An arginine on a strand of the target, a toxin from Oricola sp., offered its positive charge to the third heavy-chain loop of an antibody Fv. Around it lay a mixed surface of helices, strands and loops. All structures and binding effects described here were predicted by computation, and none was measured.

Target sequence: MAKYQFSKLAERDLEDIADYTVMNFGVFKTREYKALLIQSAKTAANFPSIGRPYTTEHGRIFQRFNVGRHVLFYQPTEQGIFIVRVLHLMMDFDQYLD

Starting Fv: VH: QVQLQESGPGLVAPSQSLSITCTVSGFSLTAYWLNWVRQPPGKGLEWLGMIVGDDLTFYNSALKSRLSISKDNSKSQVFLKMNSLHTDDTARYYCARQYDNRLDYWGQGTTLTVSS VL: DIVLTQSPASLSASVGETVTITCRASGNVYGVLAWYQQKQGKSPQLLVYYADNLADGVPSRFSGSGSGTQYSLKINSLQPDDFGSYYCQHSDIFTTTFGGGTKLEIK

Predicted starting complex, target first:
């Protein structure tokens, strides 16, 4: 039974993404993109090998899974995954993961 | 091994509907996005649409009123339906797997001819 | 919607030459740009993703570059097997688009 949970920071990341997307693409497209991100979280929870390892400069280890213009960064748990951040592809990831 | 195979009717009359099937193996349809792309004879590639997860679909805006993409996970199949065919819809139709913003595996394609 | 414009539409070159194909986007694509090779009668094959990453098994004489709205595919020391058509591709949030293609003919 695979579960996924977003951190408080990841939830804020999703809110920021929603605000940007509504402003630039409208409400309907925002709902579709959130659905895409949530579906991708479910996929990563059920198929852990879909992501790739990512190690920060300070040695912290995550799995990463790219979705649209964003990356889900997560860690395995006993029952699934814990999503630490949802970051835009062009961000300096280590700044937000360390 | 990842494989995708398209199958379709080959020849269809104008104004009728098309149904093409993509049968996949070596990966889960719930884990990867599946795209449809067509190529008219002697012309470039045109994206038609994709299906993500269970039933989240996206379409080429110029064609969306005529397109429907669906899947059957238990059969490892994805379906493309297109209504109101024109002779301009004559093309080779491909399915392709999307991973990480790229189309990493393609089927060999199936040719559709729309003619009286 | 993003429009990708490739140039040139066709070109001829000799074995051993270096060629460059360009892809211009109508708006910023954030480096999310792939290149495909299609040989006559065959399916497209991925060459480059995220502008400059070679797909597995692609010879190192292929390279991609670019950022923002301007992208290029470079083929060094052209081989006979390299002839065919080349397409750039961008995946946006909800759509995918292809460039018009570049036909590469070997003299």
């Amino acid at each position: 039974m695979a579960k996924y949970q977003f951190s408080k920071l990841a939830e804020r990341d999703l809110e920021d993404i929603a605000d940007y997307t509504v402003m630039n693409f409208g409400v309907f497209k925002t709902r579709e993109y959130k659905a895409l991100l949530i579906q991708s979280a479910k996929t990563a929870a059920n198929f852990p090998s879909i992501g790739r390892p990512y190690t920060t400069e300070h040695g912290r280890i995550f799995q990463r899974f790219n979705v649209g213009r964003h990356v889900l960064f997560y860690q395995p748990t006993e029952q699934g995954i814990f999503i630490v951040r949802v970051l835009h592809l062009m961000m300096d990831f280590d700044q937000y993961l360390d | 091994q990842v494989q995708l195979q398209e199958s379709g009717p080959g020849l269809v009359a104008p104004s009728q509907s098309l149904s093409i099937t993509c049968t996949v193996s070596g990966f889960s349809l719930t884990a990867y996005w599946l795209n449809w792309v067509r190529q008219p004879p002697g012309k470039g590639l045109e994206w038609l649409g994709m299906i993500v997860g269970d039933d989240l679909t996206f379409y080429n805006s110029a064609l969306k009123s005529r397109l429907s993409i669906s899947k059957d996970n238990s059969k490892s199949q994805v379906f493309l339906k297109m209504n109101s065919l024109h002779t301009d819809d004559t093309a080779r139709y491909y399915c392709a797997r999307q991973y990480d913003n790229r189309l990493d595996y393609w089927g060999q394609g199936t040719t559709l001819t729309v003619s009286s | 919607d993003i429009v990708l414009t490739q140039s040139p539409a066709s070109l001829s070159a000799s074995v051993g030459e270096t060629v460059t194909i360009t892809c211009r986007a109508s708006g910023n694509v954030y480096g999310v740009l792939a290149w495909y090779q299609q040989k006559q009668g065959k399916s497209p094959q991925l060459l480059v993703y995220y502008a400059d990453n070679l797909a597995d098994g692609v010879p190192s004489r292929f390279s991609g570059s670019g950022s923002g709205t301007q992208y290029s595919l470079k083929i060094n020391s052209l081989q006979p097997d390299d002839f065919g058509s080349y397409y750039c591709q961008h995946s946006d949030i909800f759509t995918t688009t292809f460039g018009g293609g570049t036909k590469l003919e070997i003299k």

Antibody residues carry HC (heavy chain) or LC (light chain) and are numbered sequentially along each chain; unmarked residues belong to the target. At the start, HC Asp100 paired with that arginine, Arg52, and LC Asp92 with Arg69. Each variant was made from the best design so far, called the parent, and compared with it.

## Variant 1

LC aspartate 92 to lysine, with LC phenylalanine 94 to alanine, came out far behind in the prediction. The aspartate had formed a salt bridge with Arg69, and the ring had rested against Lys29, Glu32 and Tyr33. No reliable pose emerged, perhaps reflecting charge repulsion and lost packing.

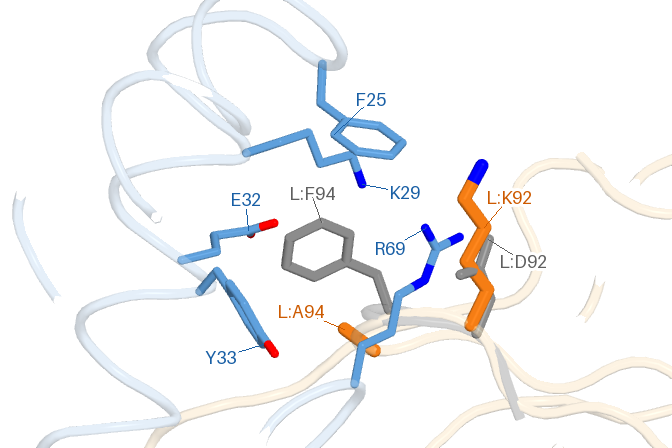
LC Lys92 and LC Ala94 overlaid on the parent's pose near Tyr33 and Arg69, with old side chains gray, new ones orange and target residues blue. The close-ups each come from a single predicted structure, whose polar contacts are dashed; a bond that most other predictions lack is treated as absent in the text.

## Variant 2

HC leucine 56 to methionine and HC aspartate 100 to glutamate came out far ahead in the prediction, giving a new parent. HC Met56 touched Ala35 and Leu36 as leucine had. HC Glu100 kept the Arg52 salt bridge, added packing against Phe65 and hydrogen-bonded to the Asn66 backbone. Its extra methylene may have improved its reach along the strand, though neither mutation was tested alone.

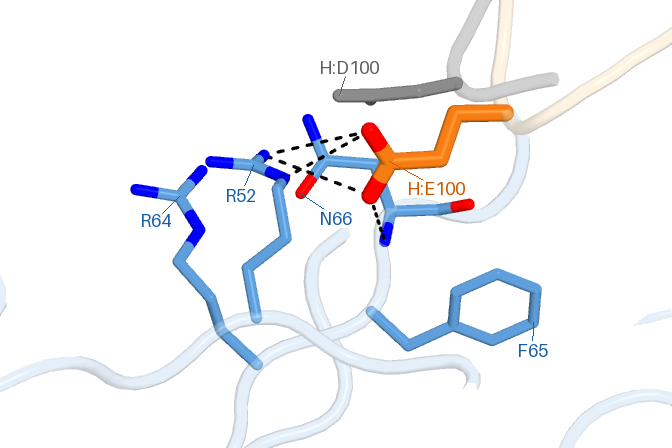
HC aspartate 100 to glutamate beside Arg52, Phe65 and Asn66.

## Variant 3

HC methionine 56 to leucine, HC glutamate 100 to aspartate and HC asparagine 101 to glutamine left the design far behind in the prediction. This undid the previous step and lengthened an amide that had hydrogen-bonded to the Gly68 backbone. The antibody could not be placed with confidence, possibly because that bond depended on a short side chain.

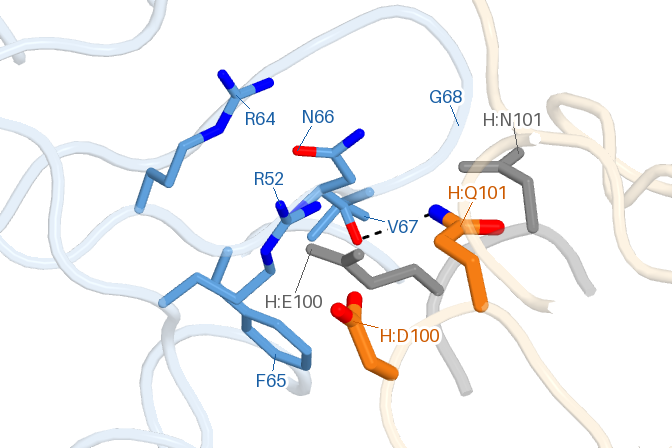
HC Asp100 and HC Gln101 near Arg52, Asn66 and Gly68.

## Variant 4

The prediction put HC alanine 31 to arginine, HC glutamate 100 to lysine and LC aspartate 92 to glutamate far behind. The original residues had met Phe47, Arg52 and Arg69, respectively. Lysine facing Arg52 was a plausible source of repulsion, but no dependable pose was available to check this.

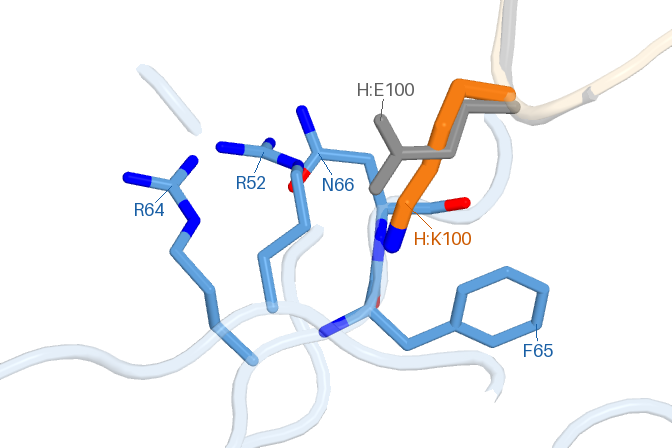
HC glutamate 100 to lysine, laid onto the parent's pose near Arg52 and Asn66.

## Variant 5

With HC glycine 53 to histidine and HC asparagine 101 to aspartate, the design fell far behind in the prediction. Its placement was uncertain. The glycine had only grazed Gln39 and may have left no room for a ring, while aspartate lacked the amide that could donate a hydrogen bond to the Gly68 backbone.

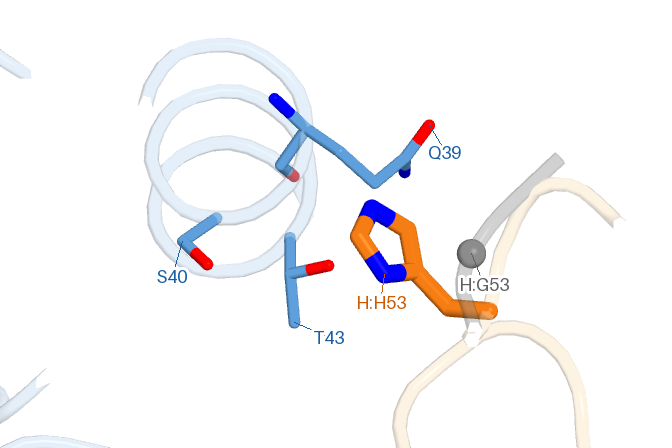
HC glycine 53 to histidine on the parent's pose, beside Gln39, Ser40 and Thr43.

## Variant 6

HC tyrosine 99 to valine and LC tyrosine 30 to glycine came out behind in the prediction. Valine still touched Ile50 but gave up the hydrogen bond to its backbone and the contact with Phe65. Glycine merely brushed Leu89 and Met90, where the ring had covered Arg69, His88 and Met90. HC Ser28 also left Phe47. New packing of LC Asn28 against Met90 and LC Tyr50 against Arg52 apparently did not compensate.

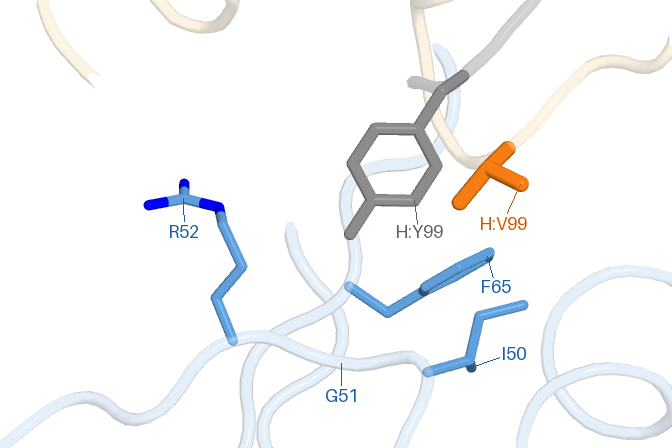
HC tyrosine 99 to valine beside Ile50 and Phe65.

## Variant 7

Together, HC aspartate 54 to tyrosine, HC glutamate 100 to serine and HC asparagine 101 to tyrosine finished far behind in the prediction. In the parent, these positions had made polar contacts with Gln39, Arg52, Asn66 and Gly68. No trustworthy pose remained; serine probably could not reach Arg52, and the rings may have crowded the interface.

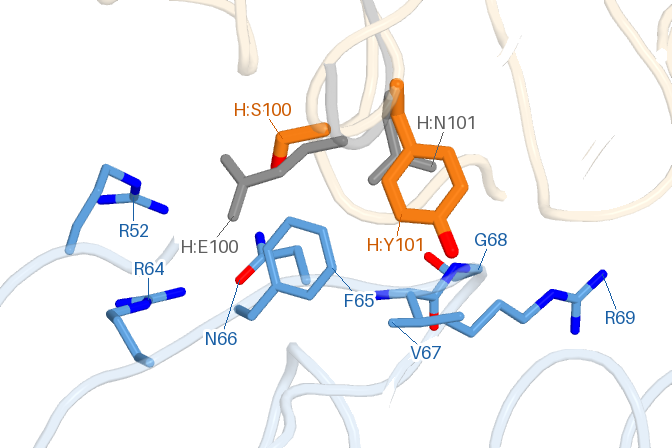
HC Ser100 and HC Tyr101 on the parent's pose, near Arg52, Asn66 and Gly68.

## Variant 8

HC threonine 30 to isoleucine plus HC tyrosine 99 to lysine came out far behind in the prediction. Isoleucine kept a glancing contact with Thr43 and lost one with Phe47. Lysine scarcely reached Ile50, losing the tyrosine's hydrogen bond and packing, and its charge may have been unwelcome near Arg52.

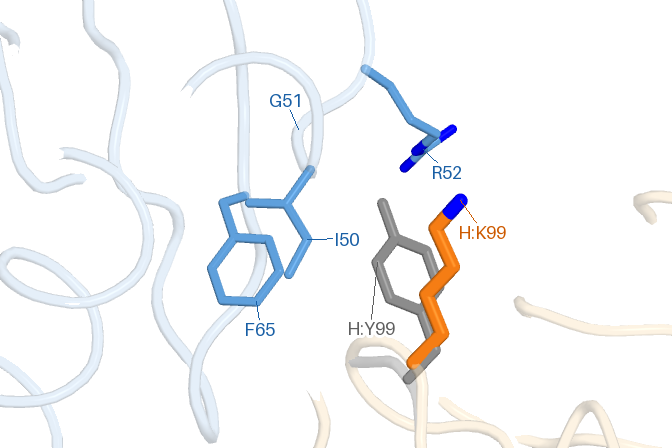
HC tyrosine 99 to lysine beside Ile50, Arg52 and Phe65.

## Variant 9

Changing HC aspartate 54 to serine and LC tyrosine 30 to threonine put the design behind in the prediction. A backbone hydrogen bond to Gln39 gave way to simple packing, and HC Tyr32 lost contact with Ile50. Threonine retained Met90 but not Arg69 or His88, suggesting that it was too small to span that patch.

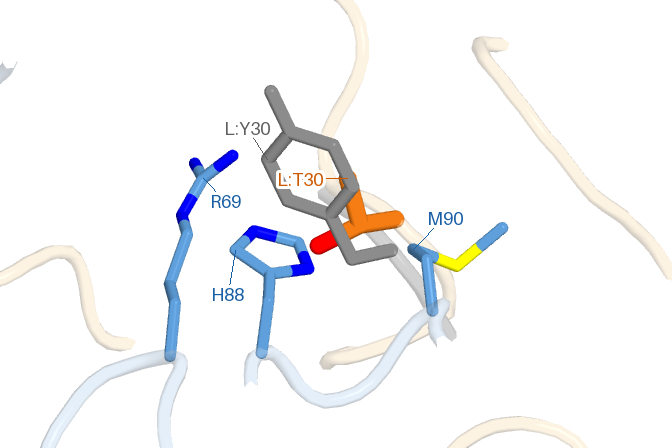
LC tyrosine 30 to threonine beside Arg69, His88 and Met90.

## Variant 10

HC glutamate 100 to histidine and LC phenylalanine 94 to histidine landed far behind in the prediction. The complex had no well-defined arrangement. The first histidine removed the negative charge facing Arg52, and the second put a smaller, more polar ring where phenylalanine had lain against Lys29, Glu32 and Tyr33. Either could have mattered.

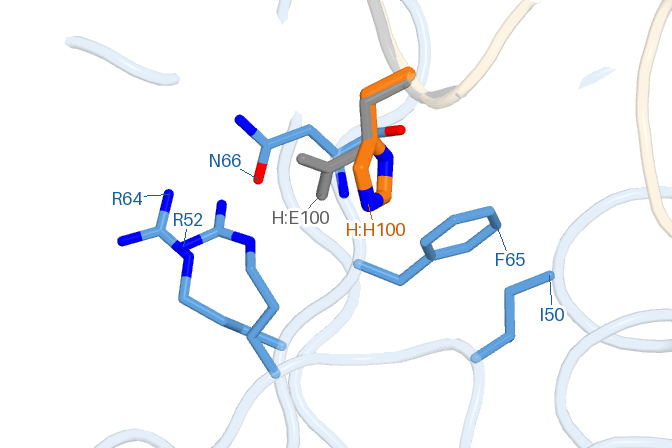
HC glutamate 100 to histidine on the parent's pose, near Arg52, Phe65 and Asn66.

## Variant 11

The combination of HC methionine 56 to leucine, HC tyrosine 99 to phenylalanine and HC glutamate 100 to aspartate came out far behind in the prediction. Leucine kept the same partners. Phenylalanine touched Ile50 but, lacking a hydroxyl, lost the bond to its backbone, and aspartate touched only Phe65, without the salt bridge. HC Val52 gained Gln39, while HC Ser28 and HC Tyr32 lost Phe47 and Ile50. Since aspartate had reached Arg52 in the starting design, the hydroxyl may have helped position the whole loop.

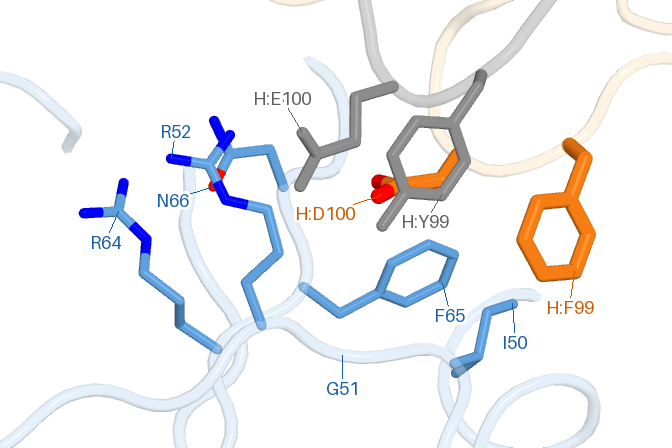
HC Phe99 and HC Asp100 near Ile50, Arg52 and Phe65.

## Variant 12

HC phenylalanine 58 to aspartate, LC tyrosine 30 to arginine and LC aspartate 92 to lysine ended far behind in the prediction. No convincing pose was found. Repulsion was a reasonable explanation, since an acid replaced a ring that had skimmed Glu32, and two basic residues replaced partners of Arg69.

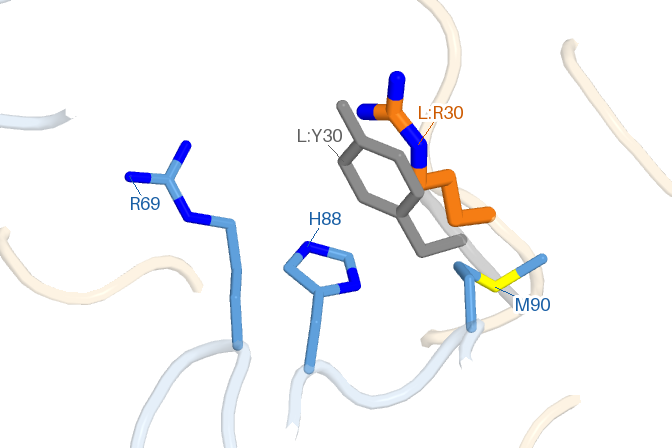
LC tyrosine 30 to arginine near Arg69, His88 and Met90.

## Variant 13

In the prediction, HC tryptophan 33 to glycine, HC methionine 56 to leucine and HC glutamate 100 to glutamine came out behind. Glycine lost the contact with Leu36, while leucine stayed against Ala35 and Leu36. Glutamine lost the salt bridge but still lay against Phe65 and Asn66, hinting that length was useful even without charge. Elsewhere, HC Ser28 parted from Phe47 and HC Tyr99 from Phe65.

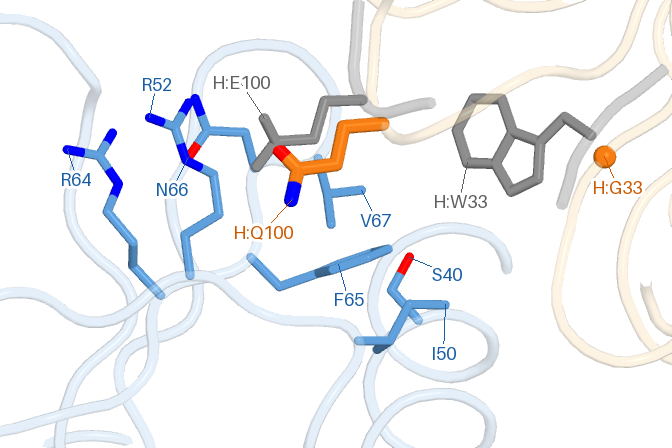
HC Gly33 and HC Gln100 with Arg52, Phe65, Asn66 and Val67.

## Variant 14

Pairing HC asparagine 101 to glutamine with LC isoleucine 93 to asparagine sent the design far behind in the prediction. Its pose was unresolved. The longer amide may again have fitted poorly at Gly68, and the short polar replacement for isoleucine may have weakened packing against Tyr33 and Arg69.

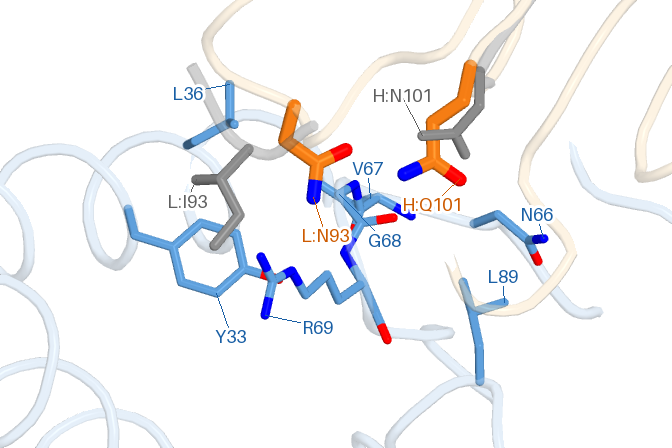
HC Gln101 and LC Asn93 on the parent's pose, near Tyr33, Gly68 and Arg69.

## Variant 15

HC tryptophan 33 to alanine and LC isoleucine 93 to glycine came out far behind in the prediction. Both removed nonpolar bulk, which had met Leu36 in the first case and Tyr33 and Arg69 in the second. That loss could explain why the antibody found no settled position.

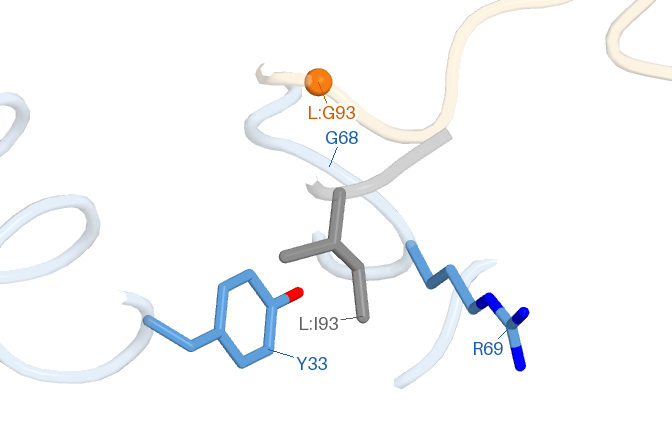
LC isoleucine 93 to glycine on the parent's pose, beside Tyr33, Gly68 and Arg69.

## Variant 16

The prediction placed HC aspartate 54 to methionine with LC aspartate 92 to threonine far behind. The parent's residues had supplied a backbone hydrogen bond to Gln39 and a salt bridge to Arg69. Removing two acids may have reduced attraction to this arginine-rich site, but without a reliable pose the cause stayed unclear.

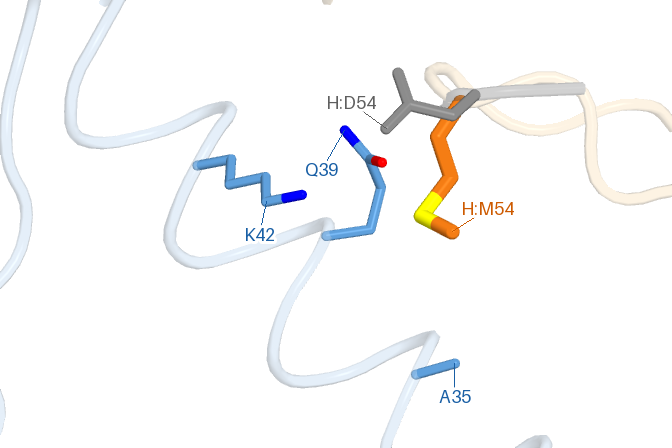
HC aspartate 54 to methionine on the parent's pose, near Ala35, Gln39 and Lys42.

## Variant 17

HC threonine 30 to glutamate, HC methionine 56 to leucine and LC isoleucine 93 to glutamate came out ahead in the prediction and were kept. HC Glu30 rested against Phe47, which threonine had only grazed, and HC Leu56 retained Ala35 and Leu36. LC Glu93 kept Tyr33 and Arg69 and added Gly68, although LC Asp92 lost its salt bridge. The extra packing may have outweighed that loss, but no single mutation could be credited.

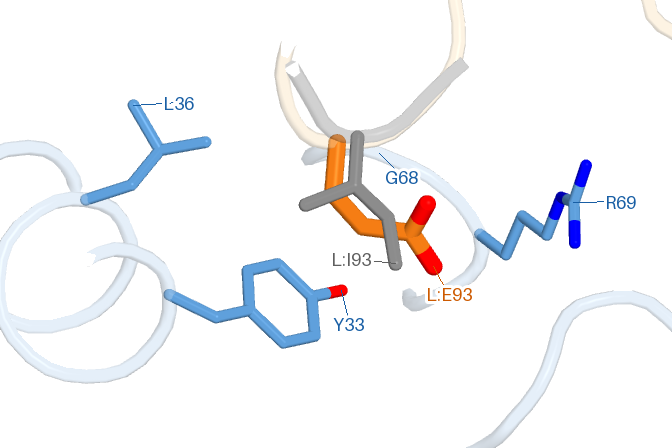
LC isoleucine 93 to glutamate beside Tyr33, Gly68 and Arg69.

## The resulting design

Variant 17 was the best overall, far ahead of the start in the prediction and with a confidently modelled interface. It carried three net mutations: HC threonine 30 to glutamate, HC aspartate 100 to glutamate and LC isoleucine 93 to glutamate.

Final Fv: VH: QVQLQESGPGLVAPSQSLSITCTVSGFSLEAYWLNWVRQPPGKGLEWLGMIVGDDLTFYNSALKSRLSISKDNSKSQVFLKMNSLHTDDTARYYCARQYENRLDYWGQGTTLTVSS VL: DIVLTQSPASLSASVGETVTITCRASGNVYGVLAWYQQKQGKSPQLLVYYADNLADGVPSRFSGSGSGTQYSLKINSLQPDDFGSYYCQHSDEFTTTFGGGTKLEIK

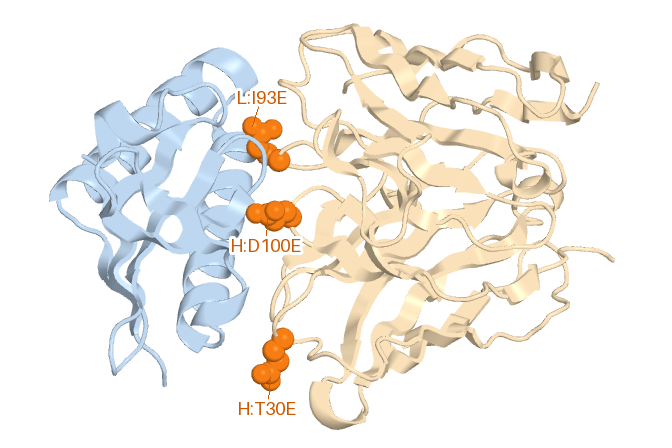
The final complex, with the target pale blue, the antibody pale orange and side chains that differ from the start as orange spheres.

The predictions favored a third heavy-chain loop matched to the target's backbone and charge: tyrosine at HC 99 for Ile50 and Phe65, glutamate at HC 100 for Arg52 and Asn66, and asparagine at HC 101 for Gly68. Around it they favored aromatic packing, with HC Trp33 on Leu36, LC Tyr30 across Arg69, His88 and Met90, and LC Phe94 along the helix bearing Tyr33. Leucine or methionine served at HC 56, and glutamates were accommodated at HC 30 and LC 93. The LC Asp92 salt bridge was dispensable in the final design, although every variant replacing that residue fell far behind.

The predictions disfavored positive charges facing Arg52 or Arg69, trimming the aromatic side chains, and replacing HC Asn101. Because mutations always came in groups, each of these preferences remained an inference.